# Substitutions in a minibinder against TsaB

The starting design was a helical minibinder of 78 residues, modelled against a helical surface of TsaB, the dimerization subunit (type 1) of the tRNA (adenosine(37)-N6)-threonylcarbamoyltransferase complex from the Terrabacteria group.

Target sequence: MDHAPMEQAAVLLAIDTSSAQAGIALRSGERVASLAWHAGRSHTVSLLPQIHRLLELQDHSVSALTGLAIALGPGAFTGLRVGLSVAKGLSFALDLPLVGVSTLEATALPFLGPDRITVAAVAAGRGRLVWASYEPGVDDAPLAVTAPRNATPRELLDALASLDRPSVIVGEVPSDLDREIAARAGAAVVPTLLGWRRPEALLALAGVRLDAGKADDPANLEPIYLGRDG

Starting design: MNPEAFIALFVFIAEFITDDEELEDFFKSFLIFLKRTGADSFLEKIPDIEKLSAREILERFKKDSKYFEEAFRRRRRR

Backbone model:
């Protein structure tokens, strides 16, 4: 009994340096491995060695990669630039497709559910947040209910008060805000350790586009900036 | 695989590193990455590379390749 030739499996690397905690994930067929570490100012020094370590965990060389995903933000601007530089460099050096992924969508994805609104937030400096809300869309992809916006914590609380549906809040939420949200009926905050962004979520979001051959042009990728606006 | 394009990778990241000690540490980690990927053969074409600081290497890579100029233009609006 002969086995049919296996279709060549994708080997996808996701890079998330959108906060002081760096995260990478590697998917090879059905296998997934990931690493997370506090990089601080050392994203530049640590990222390539950790990518190589992750490849070794799955018995791959860097030449085995078939595609890349990169967190575009919003998030920590300096970290986003480093991660994007590495992703673009690998894309150029290895001739790999590259897909940029929203940090907010990746934060929300593991917490999507049909019975609630999932609110993702990331810090934006000066006490402000960038947030968006989502529900499951076609094929369980995040469907925005409220588009990303820069806001104060008070503005976020006001927006949450206008929701008529149960909500779950995840991401970089100040501890003072946790208490205020918990006092609202129908709202819950994911504890910080359980709500850290999973780099596997980037693979899930980018994989759809990579599998469809709909990669981004690396020259057009830039960190997402959302300043104060309406 | 395009080994010279790893020069673009080095330069693009290194431009964000203002501290010379951090740049040296990054260059060391980058060399290990090149060796492990089999992309380090082009370094043999740079005379006396072991005598240069990482900052000096960065400046040479920036000067010696039109490929670097294109990669940098795409990342920075020059």
């Amino acid at each position: 009994m002969d086995h049919a030739p296996m279709e060549q499996a994708a080997v996808l690397l996701a890079i998330d340096t959108s906060s002081a905690q760096a995260g990478i994930a590697l998917r090879s067929g059905e296998r997934v491995a990931s690493l997370a570490w506090h990089a601080g100012r050392s994203h530049t020094v640590s990222l390539l060695p950790q990518i190589h370590r992750l490849l070794e965990l799955q018995d791959h060389s860097v030449s085995a990669l078939t595609g890349l995903a990169i967190a575009l933000g919003p998030g920590a601007f300096t970290g986003l630039r480093v991660g994007l530089s590495v992703a673009k460099g690998l894309s150029f050096a290895l001739d790999l497709p590259l897909v940029g992924v929203s940090t907010l969508e990746a934060t929300a994805l593991p917490f999507l559910g049909p019975d609630r609104i999932t609110v993702a937030a990331v810090a934006a400096g000066r006490g402000r947040l960038v947030w968006a809300s989502y529900e499951p869309g076609v094929d369980d992809a995040p469907l925005a209910v409220t588009a990303p916006r820069n806001a104060t914590p008070r503005e976020l609380l006001d927006a949450l008060a206008s929701l008529d549906r149960p909500s779950v809040i995840v991401g970089e939420v100040p501890s003072d805000l946790d208490r205020e949200i918990a006092a609202r009926a129908g709202a819950a905050v994911v504890p910080t350790l359980l709500g850290w962004r999973r780099p596997e979520a980037l693979l899930a979001l980018a994989g759809v586009r990579l599998d469809a051959g709909k990669a981004d042009d690396p020259a057009n990728l830039e960190p997402i900036y959302l300043g104060r606006d309406g | 695989m395009n080994p010279e394009a790893f020069i673009a990778l080095f330069v693009f990241i290194a431009e964000f590193i203002t501290d010379d000690e951090e740049l040296e540490d990054f260059f060391k980690s980058f060399l290990i990455f090149l060796k492990r990927t089999g992309a380090d053969s082009f370094l043999e074409k740079i005379p006396d590379i072991e005598k240069l600081s990482a900052r000096e290497i960065l400046e040479r890579f920036k000067k010696d390749s039109k490929y670097f100029e294109e990669a940098f233009r795409r990342r920075r609006r020059r």

On the binder's first helix, Ala5, Phe6, Leu9, Phe12, Ile13 and Phe16 lay along the target from Ala93 back to Arg81. The second helix, including Glu22, Phe26 and Phe33, covered target residues between Thr44 and His52, and the fifth approached target Lys88 and Phe92. All structures and outcomes here reflect a computer model's view of the interface rather than laboratory measurements. Each round tested one substitution against the baseline, the best design up to that point.

Round 1. In the D19R variant, predicted recognition of the target was poorer than in the baseline. Binder Asp19 sat in a loop and made no consistent contact with the target, and the variant could not be placed reliably. The contacts did not explain the cost of this charge reversal, and aspartate was retained.

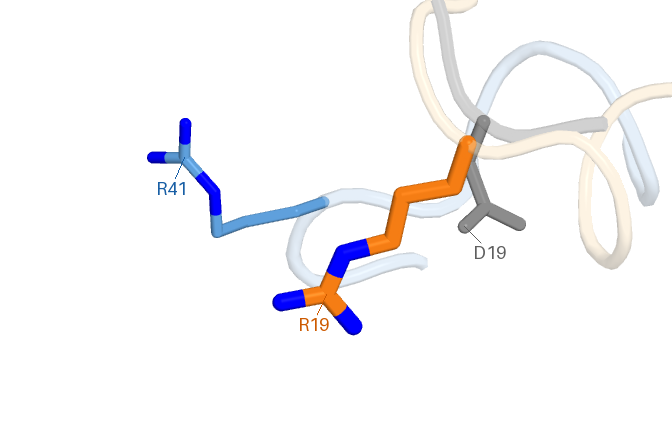
D19R is shown near target Arg41, with the old side chain in gray, the new one in orange and the target residue in blue. In every panel, a dashed line is a polar contact in that particular model; some don't hold up in repeat predictions, and the text doesn't count them.

Round 2. The next substitution was E22F, which sharply lowered predicted affinity. Glu22, on the binder's second helix, had formed a hydrogen bond with target Thr44, whereas the variant had no well-defined binding position. A phenylalanine side chain cannot make that bond, and its bulk may also have suited the site poorly. The baseline was unchanged.

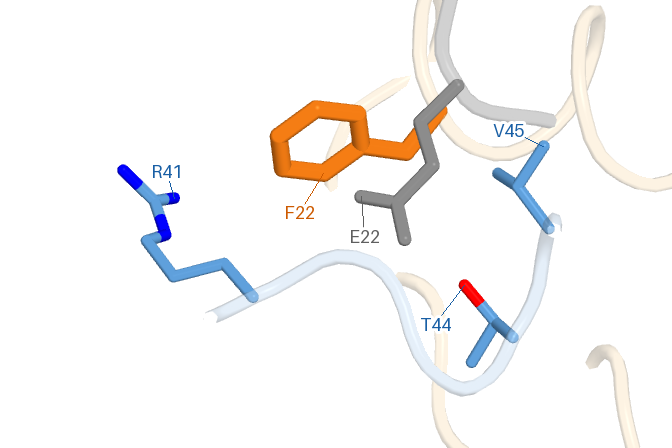
E22F is shown with target Arg41, Thr44 and Val45.

Round 3. Adding F33Y was predicted to make binding much weaker. Phe33, on the binder's second helix, had rested against target Leu48 and Leu90; with tyrosine, the arrangement of the complex became uncertain. The added hydroxyl probably faced nonpolar side chains that could not replace its hydrogen bonds to water. Phenylalanine was kept.

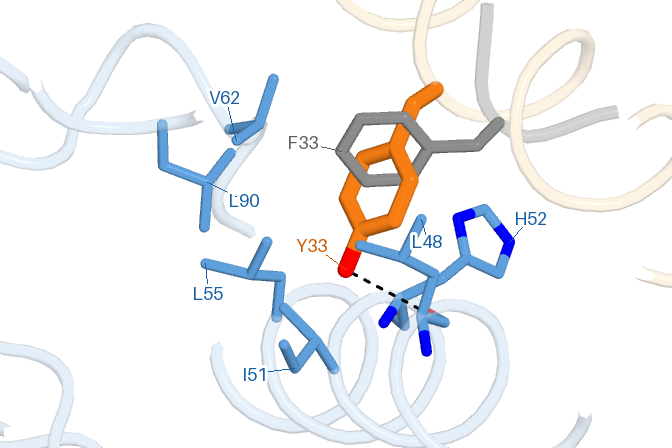
F33Y is shown among target Leu48, Ile51, His52, Leu55, Val62 and Leu90.

Round 4. R74L moved predicted binding essentially nowhere. Arg74, on the binder's fifth helix, had only grazed target Phe92 and Ala219, and leucine brushed Lys88, Phe92 and Pro218 just as lightly. Binder Met1 gained a contact with target Ser63, to no evident benefit. The position appeared too peripheral to reward a hydrophobic side chain, and the substitution was not adopted.

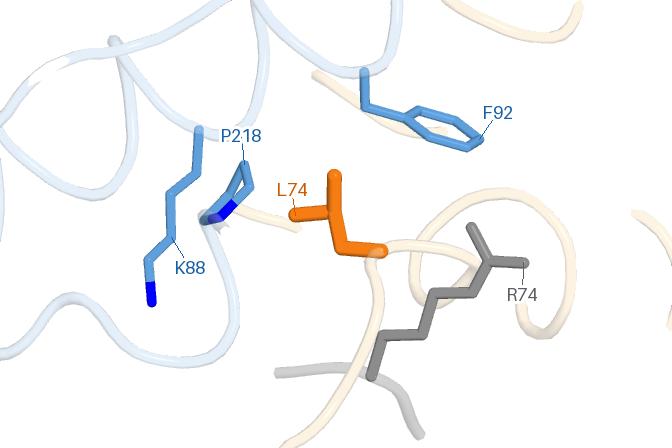
R74L is shown with target Lys88, Phe92 and Pro218.

Round 5. With F26R, the modelled complex seemed far more loosely bound. Phe26, on the binder's second helix, had lain against target Thr44, and the arginine variant found no dependable placement. Exchanging an aromatic ring for a flexible, charged chain probably removed packing and put a charge where water had limited access. The substitution was discarded.

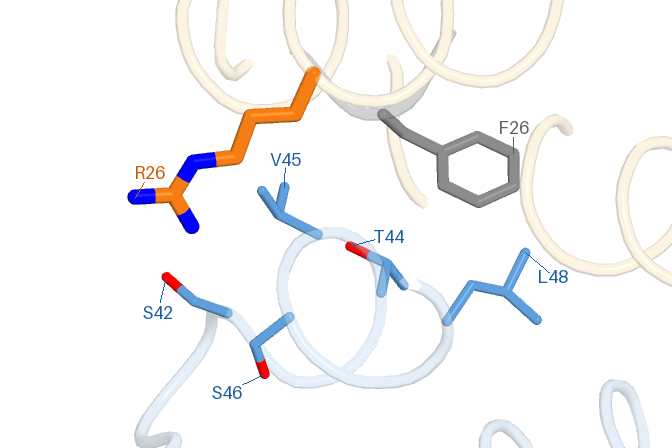
F26R is shown with target Ser42, Thr44, Val45, Ser46 and Leu48.

Round 6. In a word, the prediction for F72Y was better. Neither phenylalanine nor tyrosine at this site on the binder's fifth helix touched the target consistently, so direct contacts did not account for the gain. An effect on the binder's own fold was possible but not demonstrated. The F72Y variant became the baseline.

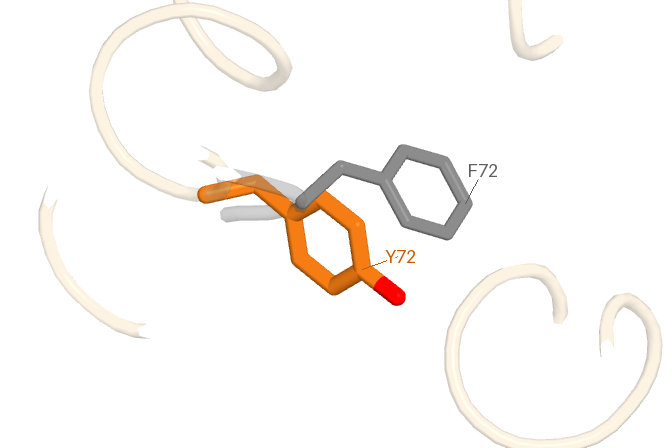
F72Y is shown on the binder, with no target residue near enough to be drawn.

Round 7. In the F6L variant, computed recognition fell below that of the baseline. Phe6, on the binder's first helix, had covered target Ala93 and Leu94, whereas leucine held no persistent contact. Binder Leu9 also lost target Leu48 and Val86, and binder Phe33 lost target Val62, although binder Ser29 gained a hydrogen bond to the backbone of target Val45. The smaller side chain apparently lacked the reach to seat this end of the helix, and Phe6 stayed.

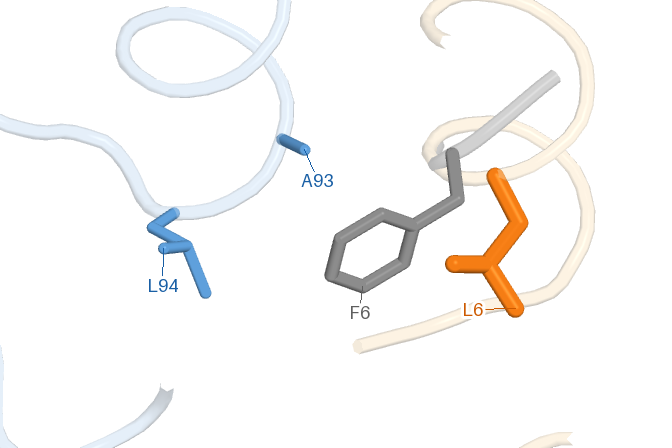
F6L is shown beside target Ala93 and Leu94.

Round 8. L9R came next, and it greatly reduced predicted affinity. Leu9, on the binder's first helix, had nestled against target Leu48, Val86 and Gly89; no reliable complex emerged with arginine. Glycine lets a partner helix approach closely, and this nonpolar patch probably offered neither room nor a countercharge for arginine. Leucine was retained.

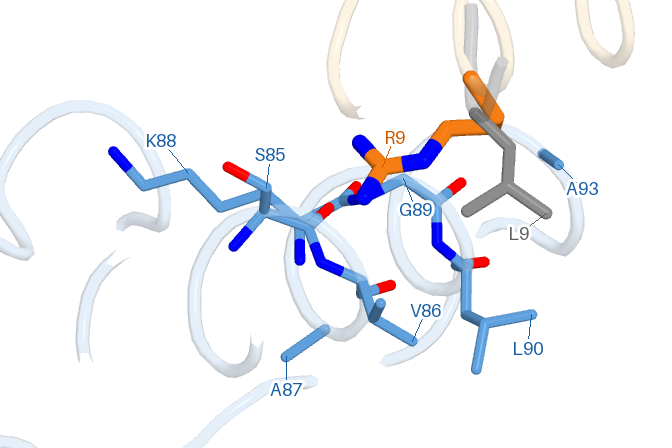
L9R is shown against target Ser85 through Leu90, together with Ala93.

Round 9. Introducing I17S was expected to weaken binding severely. Ile17, in the loop after the binder's first helix, had touched target Thr44, and the variant's position on the target was unresolved. Small, polar serine may have removed hydrophobic support from the interface, the loop itself or both. The baseline stood.

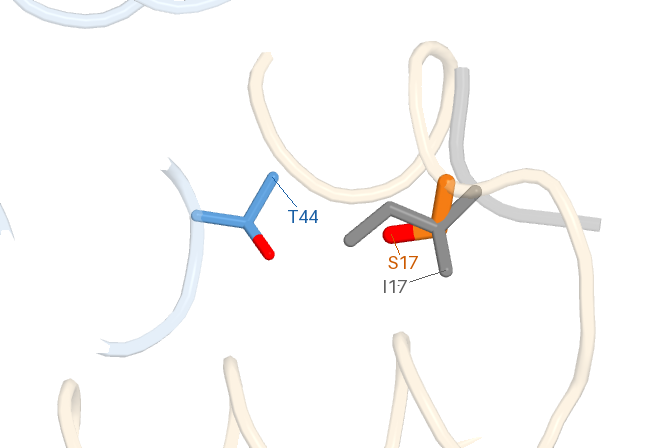
I17S is shown near target Thr44.

Round 10. F12L pushed predicted binding downward. Phe12, on the binder's first helix, had lain across target Lys88 and Gly89, while leucine made only a backbone hydrogen bond with target Ser85. Binder Phe6 also lost target Leu94, and binder Leu9 lost target Leu48 and Val86. In this design, the broad ring seemed to help hold its neighbors against the target, and it was kept.

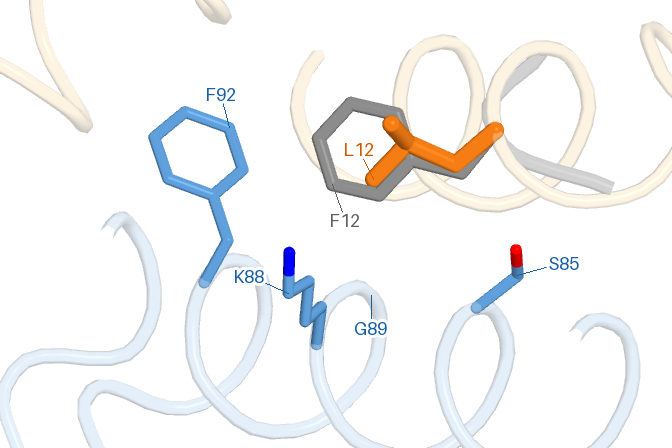
F12L is shown with target Ser85, Lys88, Gly89 and Phe92.

Round 11. With F68S, the computed complex seemed less tightly bound. Neither residue at this site on the binder's fifth helix made a lasting target contact. Binder Tyr72 now reached target Phe92, but binder Phe6, Leu9 and Asp25 lost target Leu94, Leu48 and Val45, respectively. These scattered losses suggested that Phe68 supported the binder's shape, and the substitution was dropped.

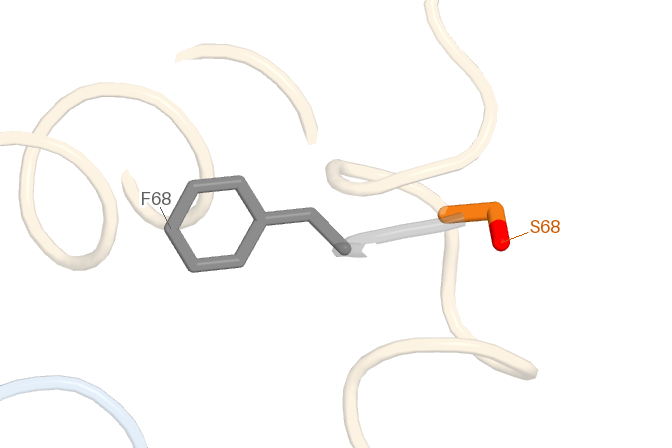
F68S is shown on the binder, with no target residue within drawing range.

Round 12. The predicted effect of F26W was, in a word, favorable. On the binder's second helix, tryptophan preserved phenylalanine's contact with target Thr44 and extended to Leu48. Binder Ile17 and Ser29 meanwhile parted from target Thr44 and Pro49, respectively. The larger ring probably filled nonpolar space without the charge that arginine had brought. F26W joined F72Y in the baseline.

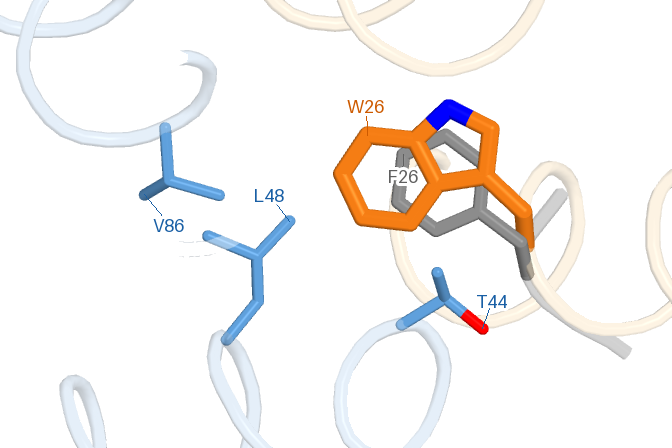
F26W is shown with target Thr44, Leu48 and Val86.

Round 13. In the I13V variant, predicted recognition improved over the baseline. Ile13, on the binder's first helix, had contacted target Ser85 and Val86, whereas valine touched only Ser85. The lost contact did not itself explain the gain, although a slightly smaller hydrophobic side chain may have eased crowding. I13V was carried forward with F26W and F72Y.

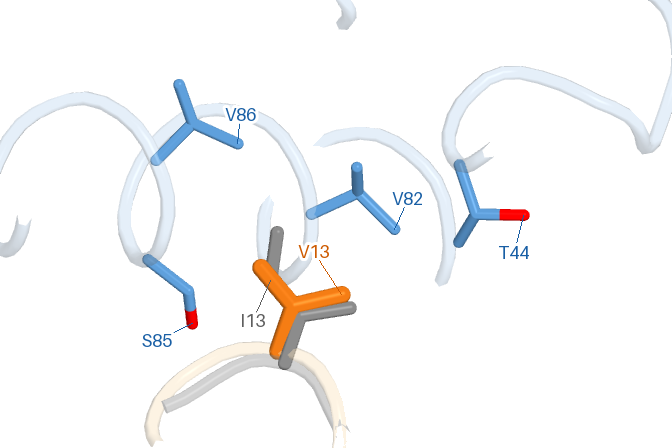
I13V is shown with target Thr44, Val82, Ser85 and Val86.

Round 14. F12L was tested on this baseline, and predicted affinity was neither appreciably raised nor lowered. Like binder Phe12, leucine made a backbone hydrogen bond with target Ser85 and rested on Ser85 and Lys88, losing only Gly89. The wider losses of round 10 did not recur, perhaps because F26W, I13V or both had steadied the interface. Phe12 remained in the baseline.

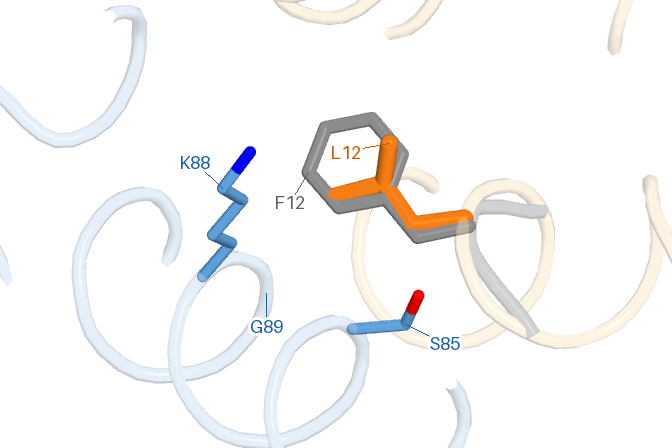
F12L is shown with target Ser85, Lys88 and Gly89.

Round 15. Adding F12H was predicted to make binding weaker. Histidine kept binder Phe12's backbone hydrogen bond with target Ser85 and its packing against Ser85 and Lys88, but lost Gly89. Leucine had made the same contacts without penalty, so histidine's greater polarity was a plausible cause. The substitution was not kept.

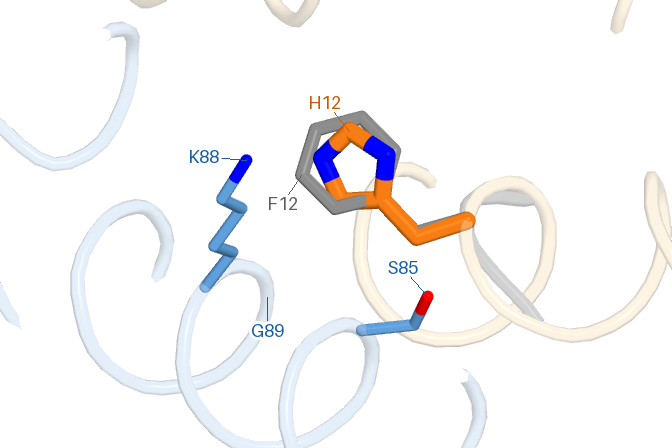
F12H is shown with target Ser85, Lys88 and Gly89.

The best design overall combined I13V, F26W and F72Y. It was predicted to bind far better than the starting design, and its interface was modelled with confidence.

Final design: MNPEAFIALFVFVAEFITDDEELEDWFKSFLIFLKRTGADSFLEKIPDIEKLSAREILERFKKDSKYFEEAYRRRRRR

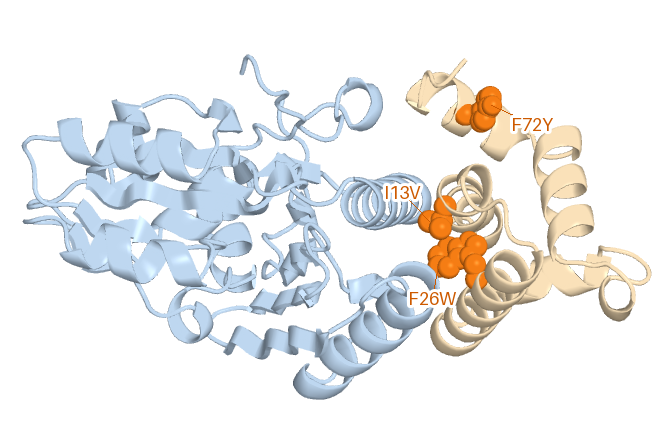
The whole final complex is shown with the target in pale blue, the binder in pale orange and the side chains that differ from the start as orange spheres.

Against this target, the predictions favored a largely hydrophobic face on the binder's first two helices. On the first, they favored phenylalanine at position 6 against target Ala93 and Leu94, leucine at 9 against target Leu48, Val86 and Gly89, and compact valine at 13 beside target Ser85. Position 12 suited a nonpolar side chain, although leucine matched phenylalanine only in the later baseline. On the second helix, they favored a large aromatic ring at 26, spanning target Thr44 and Leu48, and a ring without a hydroxyl at 33, against target Leu48, His52, Val62 and Leu90.

The predictions also favored binder Ile17, Asp19, Glu22, Phe68 and Tyr72 over the alternatives tested, although none featured in the final interface. They argued against arginine at binder positions 9 and 26, added polarity at 12 and 33, a smaller side chain at 6, phenylalanine at 22, and serine in place of the hydrophobic residues at 17 and 68.